The target is a carboxymuconolactone decarboxylase-like domain-containing protein from Bacteroidota.

Target sequence: MQKRLNIKQAAPDALKAMIGLESYLSKISISKTAKELIKIRASQINGCAYCINIHTQDAVKNGESNQRIFLLSAWREAGDIFTEEEKVVLAVTEEITLIHENGLTDETYTKALQYFSESQIADIITAIITINLWNRVVLSTHLRIGESLA

Starting binder sequence: DDDDDDDDQQQQQAQQILNDFIFLLFDLKQSGPGGEPSEKFVEEVLEALDEFAKKNPDVVQDDKEQLIYLVEKVAEKYNLSSSSSARRLLRRLQ

Structure prediction before any mutation:
């Protein structure tokens, strides 16, 4: 894998702005469990090993079960291992990550309104966009597990 | 008189130092098991940032929310949340 630019060195102000999004997301009312599921699932879809490695470890430290992480890529078939609220978050995560397919569908958006306010849905969208941002920076710069983003 | 140019360079240098602290704290937050720096090193980083913030209150003001977030996460990760260095720094940033 070809060595590429380091984002801190090439665009430090851009990196600082991206870290600012994490500061915002630390204050939103969406649960820590849901935020971790968003990060892992989006990273799986995008094939970002660096992000999967960090966020699965963070989830386990926060009390997430290994079994739920192992089943996350097949969450639609996992029965009640994920709650109905978590399944909605995962559906929104997949549709926004795969934005080129059908975007966020009306069916999924309407289902999200059953569990979340519009303000919370905006925060879920922002959380999904932010992990996708990190996935794309990491993949485009060929950042490897064990290397430093900052 | 070139005092304005010198002040701009000093503020740019202080801003760069602050950005380096932000990047270091973010990297410390992201460190995985087995590759983590010592608790003592992290405490020294927090002490250095507190001294920097004391001397450069205007420089840290625009970034204080981001700094509070990073300091809290790093202190929590390295069991420094109750330390005098973390509490003094967070108080200063409020």
């Amino acid at each position: 894998m070809q060595k590429r630019l380091n984002i801190k060195q090439a665009a430090p102000d851009a990196l600082k702005a991206m870290i600012g999004l994490e500061s915002y997301l630390s204050k939103i009312s969406i649960s820590k469990t849901a935020k971790e599921l968003i990060k892992i699932r989006a990273s799986q879809i995008n094939g970002c090993a660096y992000c999967i490695n960090i966020h699965t470890q963070d989830a386990v430290k926060n009390g997430e079960s290994n079994q739920r992480i192992f089943l996350l890529s097949a969450w639609r078939e996992a029965g009640d291992i994920f709650t109905e609220e978590e399944k909605v978050v995962l559906a929104v995560t997949e549709e926004i990550t795969l934005i080129h397919e059908n975007g966020l569908t009306d069916e999924t958006y309407t289902k999200a309104l059953q569990y979340f306010s519009e303000s919370q849905i905006a925060d879920i969208i922002t959380a999904i966009i932010t992990i996708n941002l990190w996935n794309r920076v990491v993949l485009s710069t060929h950042l490897r597990i064990g290397e430093s983003l900052a | 008189d070139d005092d304005d140019d010198d002040d701009d360079q000093q503020q740019q240098q202080a801003q760069q130092i602050l950005n380096d602290f932000i990047f270091l704290l973010f990297d410390l937050k992201q460190s995985g098991p087995g590759g983590e720096p010592s608790e003592k090193f992290v405490e020294e980083v927090l002490e250095a940032l507190d001294e920097f913030a004391k001397k450069n209150p205007d420089v840290v003001q625009d970034d204080k929310e981001q700094l509070i977030y990073l300091v809290e996460k790093v202190a929590e990760k390295y069991n420094l949340s109750s330390s005098s260095s973390a509490r003094r720094l967070l108080r200063r940033l409020q």

Every structure here is a model, and every binding outcome is a prediction drawn from it, not a measurement.

## Design 1: positions 36 and 63

The starting binder, the first baseline, receives E to Y at position 36 and D to A at position 63, both in loops. E36 grazes target K61, and D63 forms a salt bridge with target K16. Computed binding goes down. Neither new residue holds a contact, so the lost charge pair is a likely cause, despite a new bridge from binder E76 to target K32.

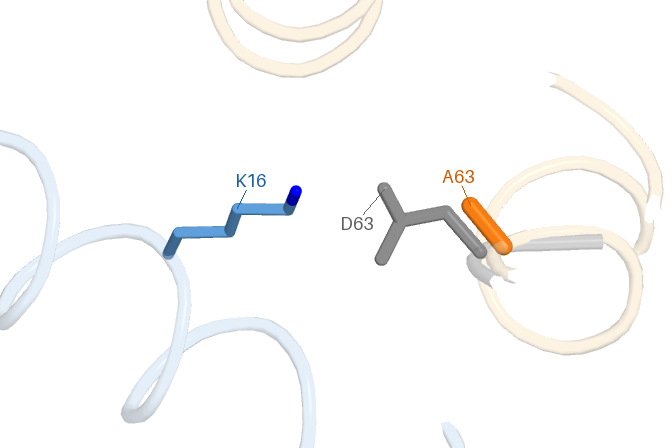
D to A at position 63, with the old side chain gray, the new one orange and target K16 blue. These views use one predicted model apiece and draw its polar contacts as dashes; the text counts only contacts that most of the models share.

## Design 2: positions 15 and 22

Helix 1 takes Q to Y at position 15 and I to F at position 22. Q15 brushes target K16, while I22 rests against target I19. This design is predicted to bind more weakly. F22 touches both target residues and Y15 neither, but binder N19 loses its packing and binder Q66 its original contacts, suggesting that the ring crowds its neighbours.

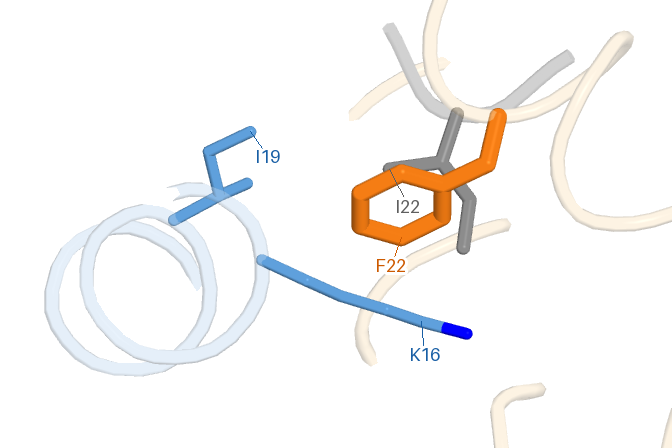
I to F at position 22, with target K16 and I19.

## Design 3: positions 27 and 65

The mutations are D to E at position 27 and E to D at position 65. D27, in helix 1, hydrogen-bonds to target S148; E65, in helix 4, has a backbone hydrogen bond to target S23 and a salt bridge to target K27. Computed binding is about the same, and the baseline stays. E27 only skims the target, but D65 keeps both interactions, so a shorter acid appears adequate there.

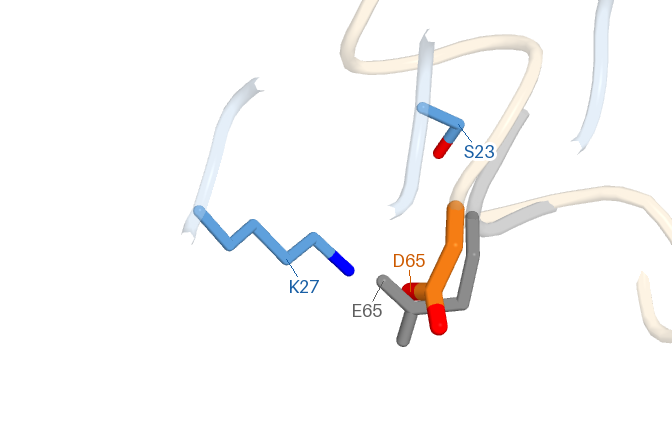
E to D at position 65, with target S23 and K27.

## Design 4: positions 63 and 65

D to E at position 63 and E to L at position 65 alter the partners of target K16 and K27, respectively. The predicted result is weaker binding. E63 keeps its salt bridge, whereas uncharged L65 merely brushes target S23, making it the likelier cause.

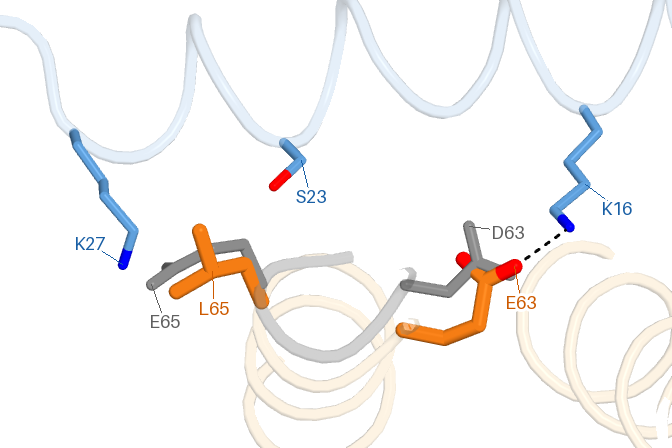
E to L at position 65 and D to E at position 63, with target K16, S23 and K27.

## Design 5: positions 65 and 70

Helix 4 receives E to A at position 65 and L to S at position 70, where the old residues meet target S23 and K27, and target I19, respectively. Computed binding falls. A65 retains the backbone hydrogen bond but no salt bridge, and small, polar S70 loses the hydrophobic contact. Either loss could be responsible.

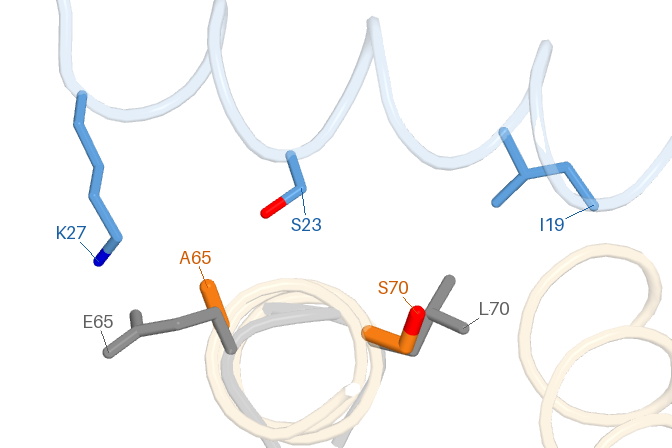
E to A at position 65 and L to S at position 70, with target I19, S23 and K27.

## Design 6: positions 15 and 22

Q to W at position 15 and I to Y at position 22 put aromatic rings where the baseline grazes target K16 and leans on target I19. The design is predicted to bind far more weakly. No reliable bound arrangement emerges, so crowding, as suspected in design 2, is only a guess.

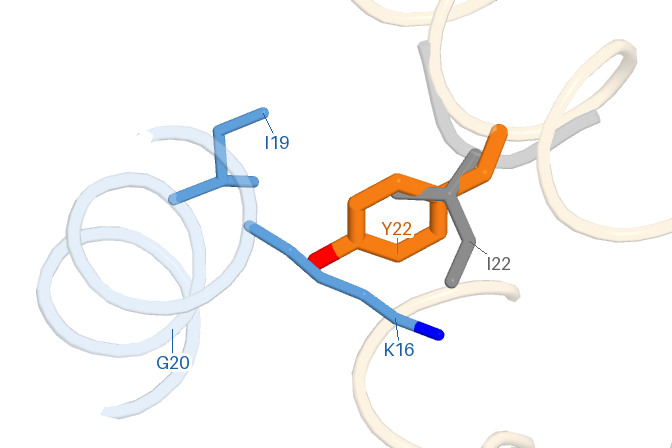
I to Y at position 22, with target K16, I19 and G20.

## Design 7: positions 26 and 66

F to R at position 26 accompanies Q to F at position 66. F26, in helix 1, lies against target I19 and W134; Q66, in helix 4, touches target I19 and hydrogen-bonds to the backbone of target K16. Computed binding drops sharply, and the binder cannot be placed with confidence. Putting a charge on a hydrophobic patch is plausibly costly, though the bulk of F66 may also matter.

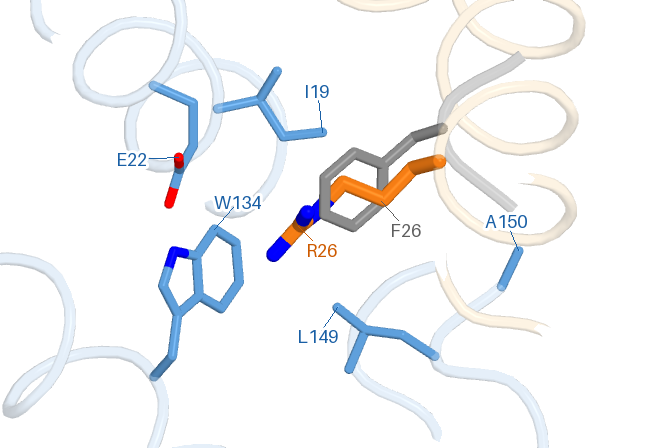
F to R at position 26, with target I19, E22, W134, L149 and A150.

## Design 8: positions 1 and 30

This design combines D to S at position 1 with Q to L at position 30. D1 has no lasting target contact, and Q30, in helix 1, just reaches target I54. It is predicted to bind more tightly and becomes the baseline. S1 stays free, while L30 settles against target I54, a hydrophobic match that probably explains the gain. Binder D27 also engages target A150, and binder E76 pairs with target K32.

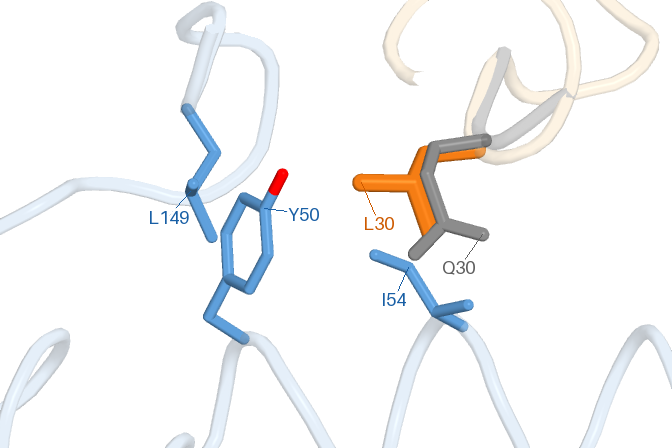
Q to L at position 30, with target Y50, I54 and L149.

## Design 9: positions 27 and 63

D to I at position 27 and D to W at position 63 replace acids that bond to the backbone of target A150 and pair with target K16, respectively. Computed binding goes down steeply. There is no trustworthy model of the contacts, but neither hydrophobic side chain could reproduce those polar interactions.

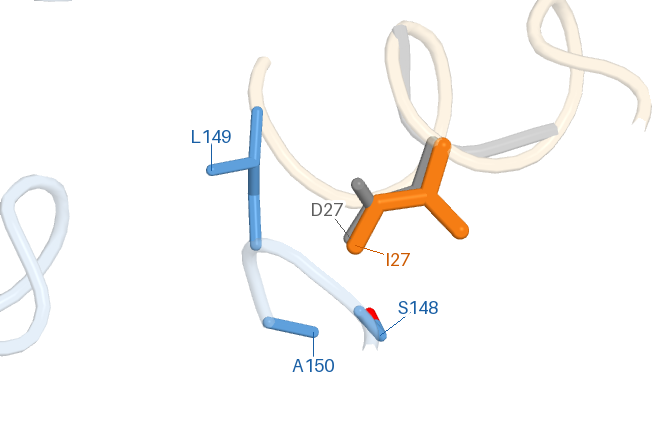
D to I at position 27, with target S148, L149 and A150.

## Design 10: positions 19 and 63

N to K at position 19, in helix 1, joins D to E at position 63. Both old residues engage target K16, N19 through a hydrogen bond. Binding is predicted to weaken. E63 keeps its bridge and K19 gains one with target D13, but the hydrogen bond disappears, as does the bridge from binder E76. A positive charge beside target K16 may cost more than the new pair returns.

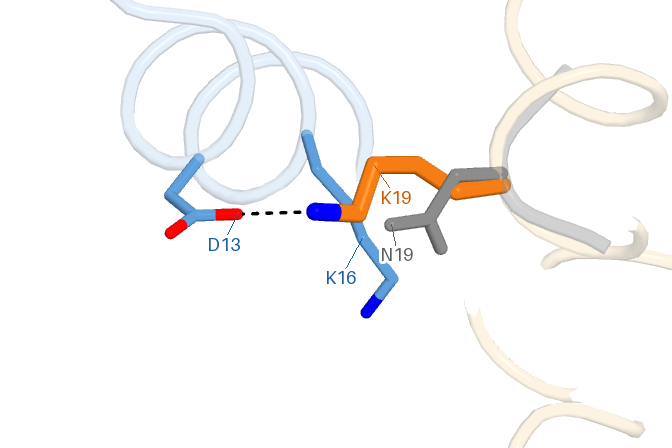
N to K at position 19, with target D13 and K16.

## Design 11: positions 27 and 30

D to E at position 27 and L to F at position 30 enlarge the residues touching target A150 and I54, respectively. Computed binding goes down. E27 shifts to target S148, F30 hardly reaches target I54, and binder E76 loses its bridge. Since design 3 tolerates E27, a poorly fitting ring is the likelier reason.

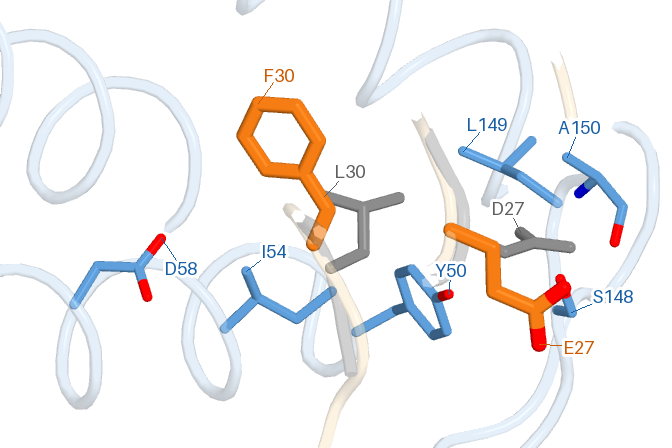
D to E at position 27 and L to F at position 30, with target residues including I54, S148 and A150.

## Design 12: positions 27 and 66

D to E at position 27 now comes with Q to H at position 66. D27 contacts target A150, and Q66 contacts target K16 and I19. Predicted binding holds level, leaving the baseline in place. E27 again moves to target S148, and H66 adds a hydrogen bond to the backbone of target G20, without evident net benefit.

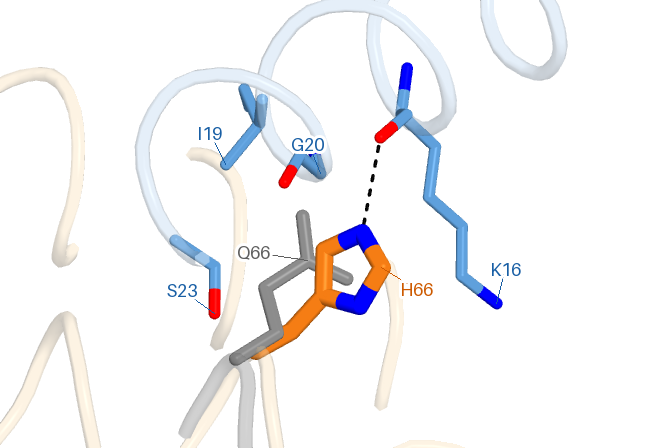
Q to H at position 66, with target K16, I19, G20 and S23.

## Design 13: positions 61 and 73

The mutations are Q to A at position 61, in helix 3, and K to D at position 73, in helix 4. Q61 has no stable contact, while K73 sits near the like charge of target K32. Computed binding is essentially unchanged, and neither mutation is kept. Neither new residue engages the target, and the relieved repulsion seems to matter little.

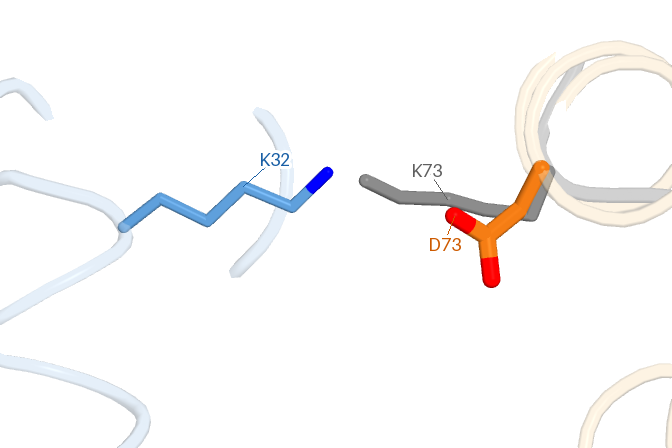
K to D at position 73, with target K32.

## Design 14: positions 32 and 66

G to Q at position 32 changes a loop residue that skims target Q57. Q to M at position 66 replaces a residue that touches target I19 and bonds to the backbone of target K16. Computed binding goes up, and both mutations enter the baseline. Q32 now rests on target Q57, and M66 on target K16 and I19. Better packing may outweigh the lost hydrogen bond, though neither mutation is tested alone.

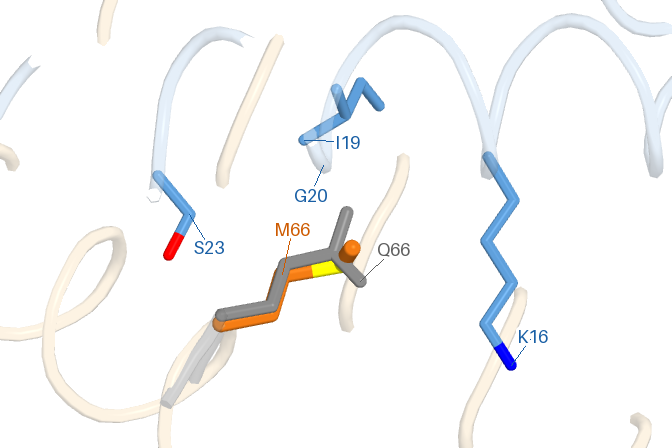
Q to M at position 66, with target K16, I19, G20 and S23.

## Design 15: positions 36 and 76

E to A at position 36 and E to D at position 76 affect loop and helix 4 residues with no steady contact in this baseline. Predicted binding stays about the same, so the baseline stands. A36 remains free and D76 only grazes target K61, consistent with peripheral roles.

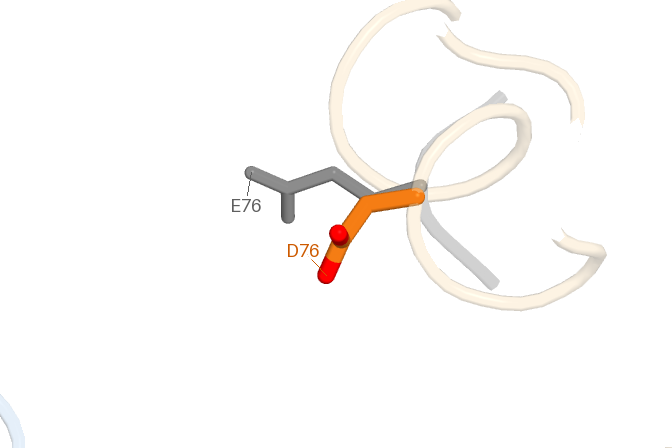
E to D at position 76, with no target residue near enough to draw.

## Design 16: positions 23 and 40

F to Y at position 23 is paired with K to R at position 40. F23, in helix 1, nestles among target K8, P12, L15, K16, I19 and A150; K40, in helix 2, holds no contact. Computed binding scarcely moves, and the mutations are dropped. R40 stays free. Y23 hydrogen-bonds to the backbone of target P12 but loses target I19 and A150, perhaps an even trade.

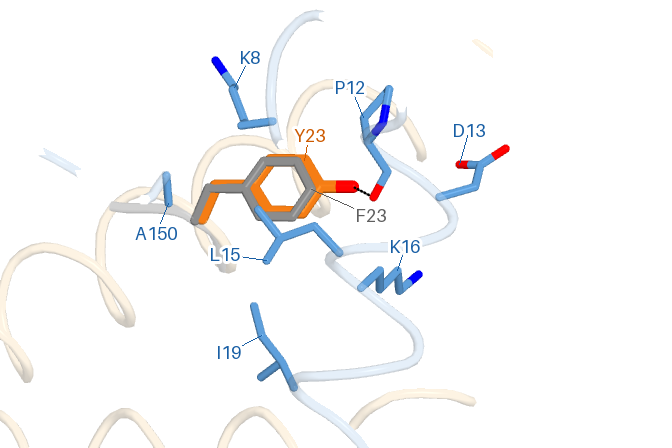
F to Y at position 23, with target residues including P12, L15, I19 and A150.

## Design 17: positions 65 and 70

E to A at position 65 and L to F at position 70 replace the partners of target K27 and I19, respectively. The design is predicted to bind more weakly. F70 still touches target I19, but the salt bridge goes and binder M66 loses target K16. As in designs 4 and 5, the missing acid is a likely contributor.

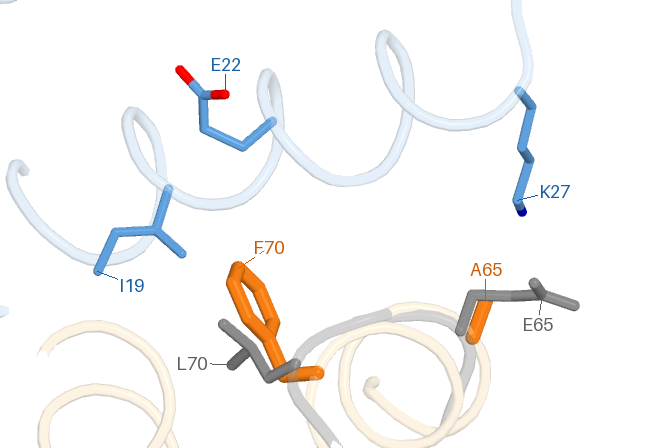
E to A at position 65 and L to F at position 70, with target I19, E22 and K27.

## What the predictions favor

Design 14 is predicted to bind best. It carries D to S at position 1, Q to L at position 30, G to Q at position 32 and Q to M at position 66.

Final binder sequence: SDDDDDDDQQQQQAQQILNDFIFLLFDLKLSQPGGEPSEKFVEEVLEALDEFAKKNPDVVQDDKEMLIYLVEKVAEKYNLSSSSSARRLLRRLQ

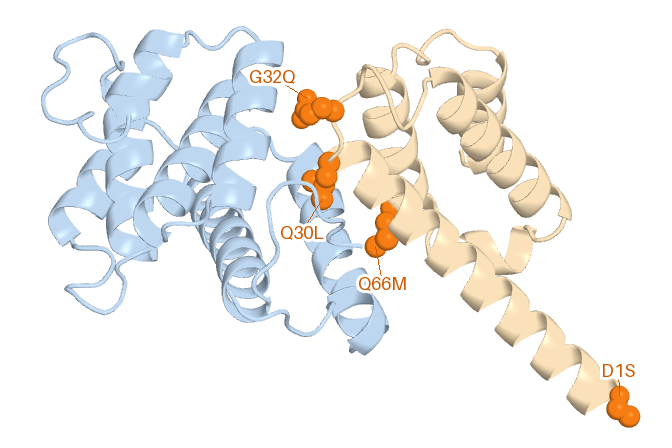
The final complex, with the target pale blue, the binder pale orange and the mutated side chains as orange spheres.

The predictions favor hydrophobic cover for target I19, supplied by binder F23, F26, M66 and L70, with tyrosine tolerated at position 23. Binder Y69 lies along target E22, S23 and S26. Leucine at position 30 extends the packing to target I54 and L149, and glutamine at position 32 reaches target Q57.

Around this core, they favor acids at binder positions 63 and 65, facing target K16 and K27, a neutral hydrogen-bonding residue at position 19, and D or E at position 27. Because the mutations come in pairs, the warnings are inferences: avoid removing those acids, placing positive charge at positions 19 or 26, or putting aromatic rings at positions 22 or 30.